Reshaping a nanobody against a bacterial four helix bundle protein

The surface this nanobody covers on its target, a bacterial four helix bundle protein, includes a loop near the N terminus and the neighbouring helix faces, where hydrophobic side chains lie among charged and polar ones. All structures and binding effects described here are computed predictions, and none comes from an experiment.

Target sequence: MSVDKKVFDIRARTFLFSVRIIKLVDKLPRSISSRAIASQIVRSGTSVGANVEEAQNSSSKKEFIRGLTIALKESRETEYWLKLIAGVGLVPKGRLKSLLEENKELIRILTTIVKNAKKN

Starting nanobody: QVQLVESGGGLVQTGGSLRLSCAASGRPGNIIIMGWFRQAPGKEREFVSSIFPGSGHPFYANSVKGRFTISRDNAKNTVYLQMNSLKAEDTAVYYCAAEMLTRSPGKVPFFKIYWGQGTQVTVSS

Residues are numbered sequentially along each chain, not by an antibody scheme. At the start, binder I33, F37, S50 and A97 gather around F8 in the target's loop. Of the binder's three variable loops, CDR1 reaches target I113 and N116, CDR2 meets target R13, E105 and I109, and CDR3 spreads over target I10, Q56 and F64. Each design is compared with its parent, the best design so far, and its mutations carry forward only if it becomes the new parent.

The first design combines M34V in CDR1 with E99K in CDR3, and the modelled interaction gets much weaker. In the parent, M34 only grazes target F8, while E99 rests against target F8, D9 and I10 and hydrogen bonds to the I10 backbone. Lysine might seem a better neighbour for acidic D9, but it cannot accept that bond. The variant has no reliable placement, so the cause stays uncertain.

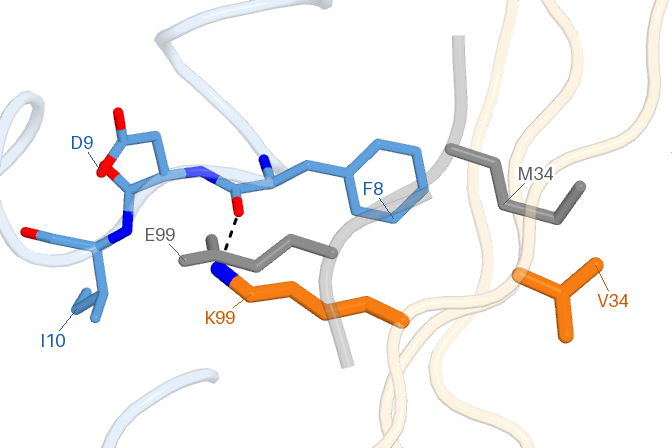
E99K and M34V beside target F8, D9 and I10, with old side chains in gray, new ones in orange and target residues in blue. Only one of the repeated predictions is pictured each time, with dashes for its possible hydrogen bonds; the description keeps to bonds found in a majority of the models.

F52Y in CDR2, with A98P and P109S in CDR3, also weakens the modelled interaction greatly. The parent's F52 lies against target R13 and I109, its A98 brushes target F8, and its P109 meets target K61 and F64. No dependable complex emerges. Adding one proline and removing another could reshape CDR3, though no single mutation can be blamed.

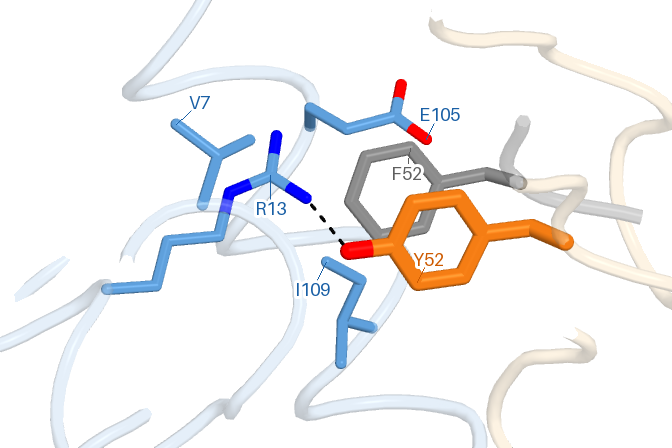
F52Y with target V7, R13, E105 and I109.

With S55P, F59Y and E99R, the modelled interaction gets weaker. In CDR2, Y59 gains a hydrogen bond to target R13, but P55 loses serine's bond to target E105. Binder R99 bonds to the backbone of target F8 and gives up D9 and I10. The lost contacts may be worth more than their replacements.

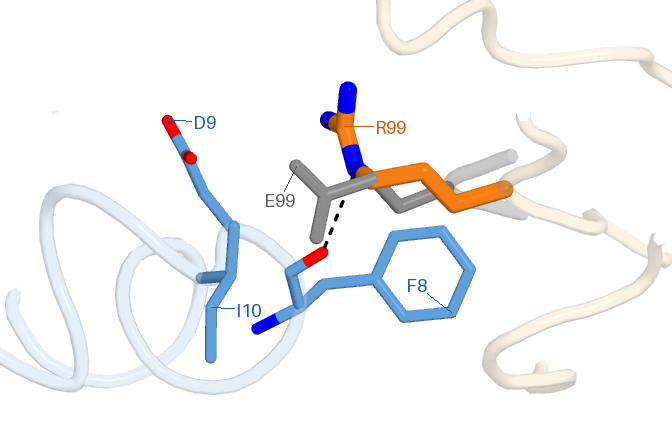
E99R with target F8, D9 and I10.

H57I alone weakens the modelled interaction. This CDR2 histidine sits against target E105, whereas isoleucine leans on target R108. A polar ring that can donate a hydrogen bond probably suits the glutamate better than a hydrocarbon does.

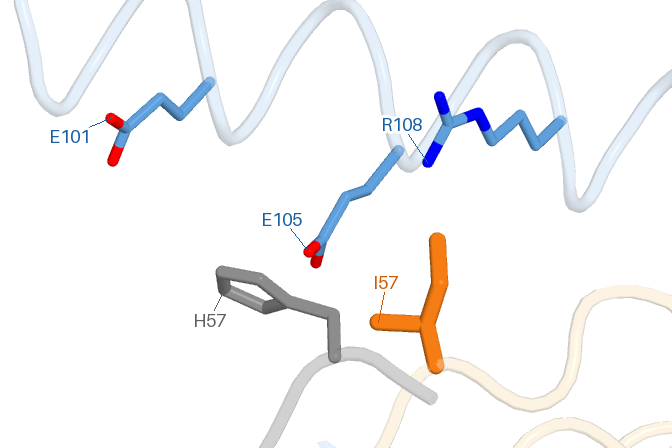
H57I near target E101, E105 and R108.

G35K, in CDR1, makes the modelled interaction much weaker. The parent's glycine lies just within reach of target F8, and the variant cannot be placed with confidence. A long, charged side chain plausibly intrudes on the space that the phenyl ring needs.

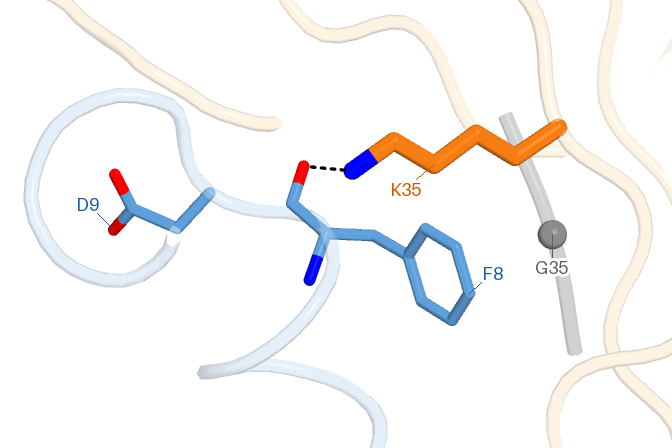
G35K beside target F8 and D9.

Combining G35F, S55Y and E99Q gives a far weaker modelled interaction. The mutations put bulk beside target F8, replace the serine bonded to target E105 and neutralize the glutamate bonded to target I10. Crowding of F8 is again plausible, but there is no trustworthy structure, and the effects cannot be separated.

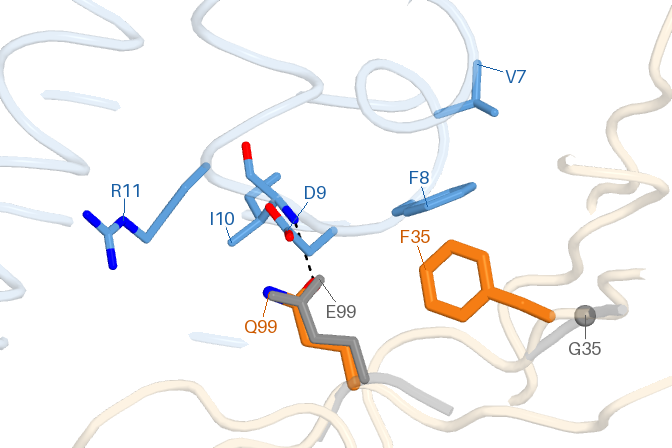
E99Q and G35F with target V7, F8, D9, I10 and R11.

R103M and V108T, both in CDR3, leave the modelled interaction about the same. M103 trades a hydrogen bond to the backbone of target N116 for contact with target A117. T108 loses target S59 and F64, keeps S58 and S60, and bonds to the S60 backbone. Gains and losses appear to balance.

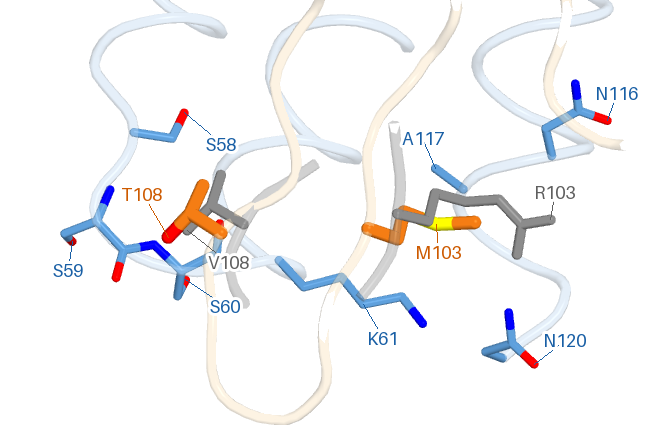
V108T and R103M with target S58, S59, S60, K61, N116, A117 and N120.

With G29S, F52W and F110L, the modelled interaction gets stronger, and this design becomes the parent. In CDR1, S29 bonds through its backbone to target N116, where glycine has no lasting contact. W52 keeps target R13 and I109 and extends to I10, while L110 in CDR3, like the phenylalanine, only skims target Q56. The larger ring covering more hydrophobic surface is an attractive explanation, but the credit belongs to the set.

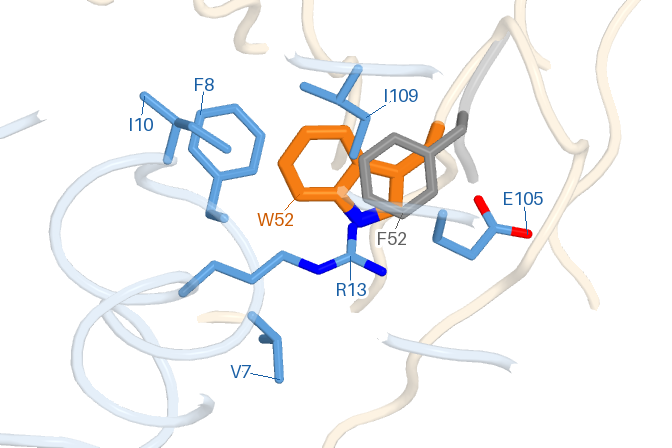
F52W among target V7, F8, I10, R13, E105 and I109.

G35D weakens the modelled interaction sharply. Glycine's light touch on target F8 gives way to a complex that cannot be reliably modelled. Since both a positive and a negative residue fare badly here, the likely trouble is size or charge burial, whatever the sign.

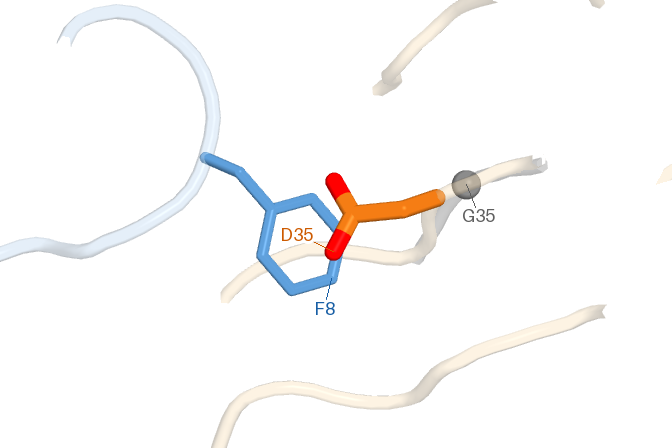
G35D beside target F8, with the variant laid onto the earlier design's pose.

S50Y with R103W yields a weaker modelled interaction. In CDR2, Y50 keeps serine's contact with target F8, adds K6 and hydrogen bonds to R13 and E105. W103 lies against target K61 and N120, where this parent's arginine only brushes N120. However, binder W52 loses target I10 and R13, and binder F59 loses target V7, suggesting that the added bulk displaces useful packing.

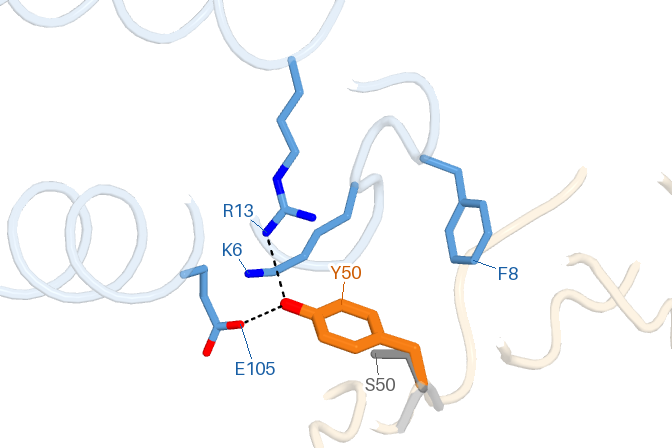
S50Y with target K6, F8, R13 and E105, with the old binder laid onto the new pose.

After L110Y and I113G in CDR3, the modelled interaction is much weaker. The parent's L110 hardly meets target Q56, but its I113 rests on target F8. Glycine removes that side chain and may loosen the backbone. This is tentative, since the variant's placement is uncertain and tyrosine could contribute.

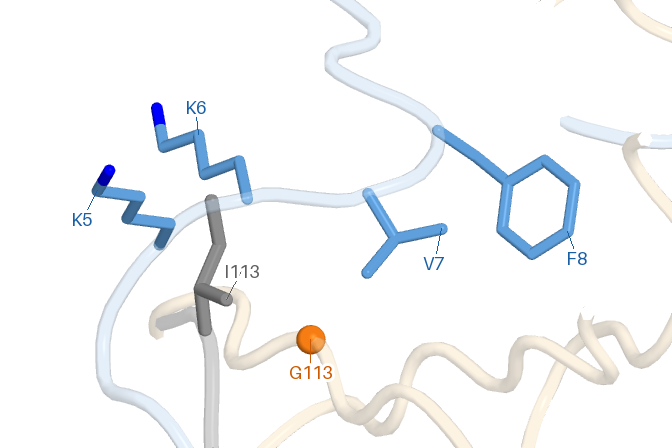
Binder I113G near target K5, K6, V7 and F8.

P109L strengthens the modelled interaction and is carried into a new parent. Leucine retains proline's contacts with target K61 and F64 and also reaches A117 and N120, so it seems to bridge the two helices more fully. Its neighbours adjust: binder R103 takes over from T102 in bonding to target N120, while approaching positive K61, and binder V108 loses target S58 and F64.

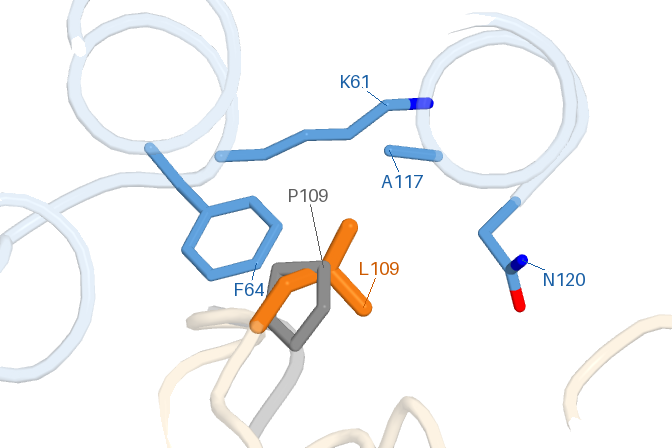
P109L with target K61, F64, A117 and N120.

S55T makes no appreciable difference to the modelled interaction. Serine's hydrogen bond to target E105 is replaced by threonine's contact with target R108. That bond appears dispensable when a similar small residue finds another contact.

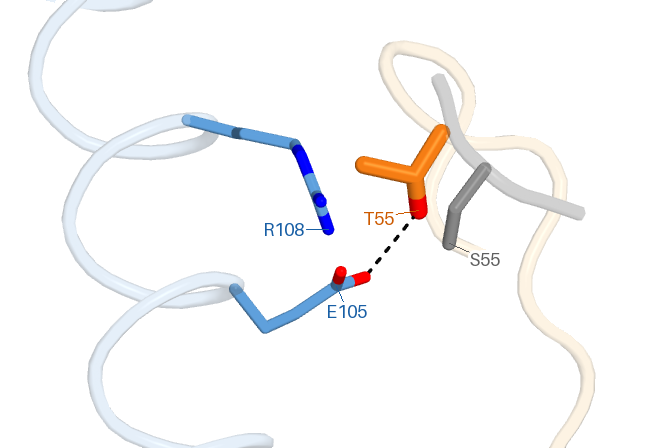
S55T beside target E105 and R108.

The modelled interaction gets stronger with G54A, which joins the parent. This CDR2 glycine has no persistent target contact, whereas alanine touches target I109 and T112. Its methyl group probably fills a small nonpolar gap, outweighing the loss of packing between binder R103 and target N120.

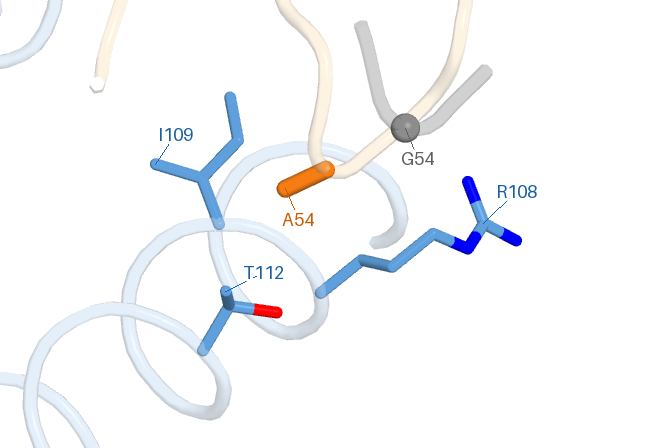
G54A with target R108, I109 and T112.

Binder I113Y leaves the modelled interaction essentially unchanged. Isoleucine contacts target F8, while tyrosine lies against target D9 and hydrogen bonds to it. Exchanging nonpolar contact for a polar one seems to be an even trade here.

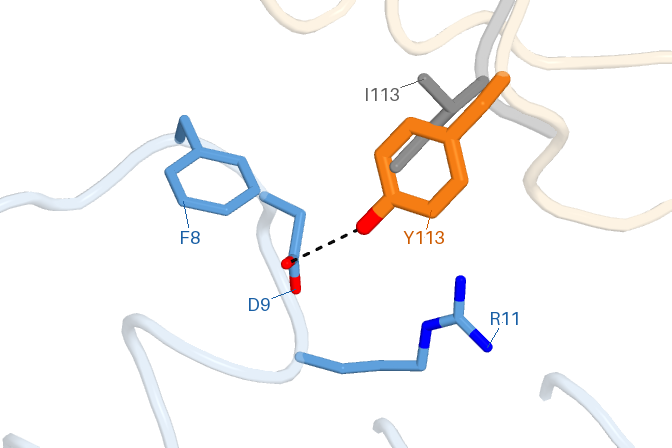
Binder I113Y near target F8, D9 and R11.

G35A, H57N and L109F together make the modelled interaction much weaker. N57 preserves the bond to target E105, and F109 touches the same target residues as leucine. A35 now presses on target F8, while binder S50 loses F8, L101 loses target N116 and F111 loses target L68. The contacts do not fully explain so large a drop. Even a methyl group may crowd F8, consistent with the other G35 variants, but this design does not isolate it.

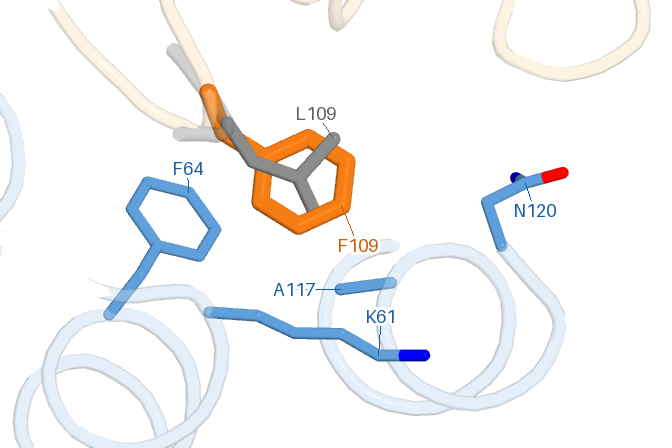
L109F with target K61, F64, A117 and N120.

With R103Q, the modelled interaction holds about level. Glutamine removes a positive charge near target K61 but gives up arginine's hydrogen bond to the backbone of target N120. The two effects may cancel.

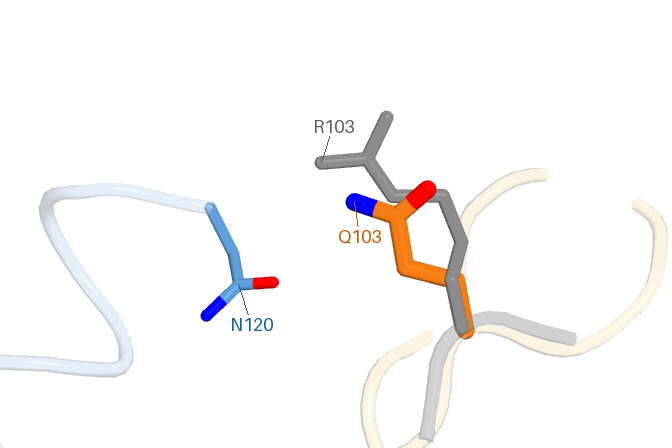
R103Q beside target N120.

Pairing I33S with E99D strengthens the modelled interaction, and both are kept. In CDR1, S33 replaces isoleucine's packing against target F8 with a hydrogen bond to its backbone. The shorter D99 still bonds to the backbone of target I10 and remains near D9, so the like charges persist. Binder F47 gains target F8 and binder W52 gains target D9, suggesting that the smaller pair lets the target loop settle closer.

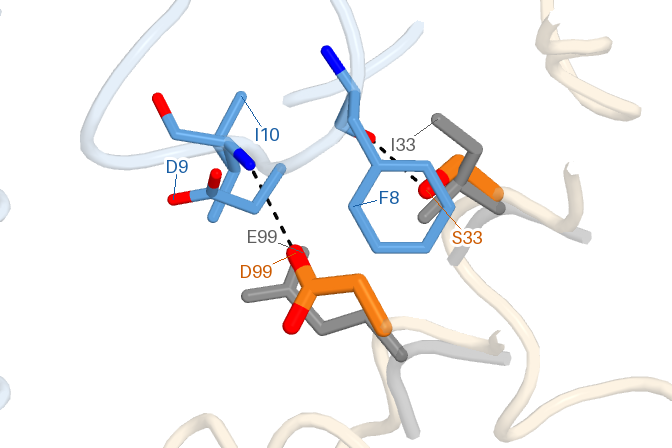
E99D and I33S with target F8, D9 and I10.

This design is the best overall. It carries G29S, I33S, F52W, G54A, E99D, P109L and F110L, its interface is confidently predicted, and its modelled interaction is much stronger than that of the starting nanobody.

Final nanobody: QVQLVESGGGLVQTGGSLRLSCAASGRPSNIISMGWFRQAPGKEREFVSSIWPASGHPFYANSVKGRFTISRDNAKNTVYLQMNSLKAEDTAVYYCAADMLTRSPGKVLLFKIYWGQGTQVTVSS

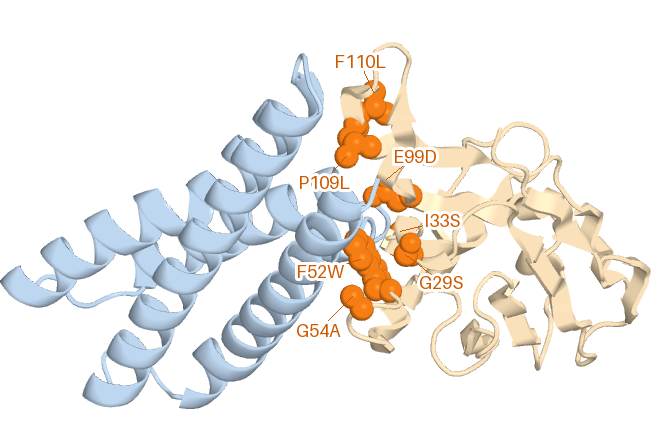
The whole final complex, with the target in pale blue, the binder in pale orange and side chains that differ from the start as orange spheres.

The predictions favor a binder that encloses target F8 while leaving it room. Binder F37, F47, S50, A97 and I113 line that site, with glycine at position 35. They also favor hydrogen bonds to the target backbone here: from binder S50 and W52 to V7, from S33 to F8, and from an acidic residue at 99 to I10, despite nearby target D9. The preferences at binder positions 33, 52 and 99 rest on combined mutations.

Over the helices, the predictions favor nonpolar side chains sized to their sites: tryptophan at 52 against target I10, R13 and I109, alanine at 54 against target I109 and T112, and leucine at 109 between target F64 and A117, alongside binder L101 and F111. Histidine at 57 suits target E105, while positions 55, 103 and 108 tolerate some change without a predicted gain.

The clearest thing to avoid is a side chain at binder position 35, and isoleucine at 57 also weakens the modelled interaction on its own. Less certainly, the predictions disfavor a positive charge at 99, a bulky residue at 50 and glycine at 113.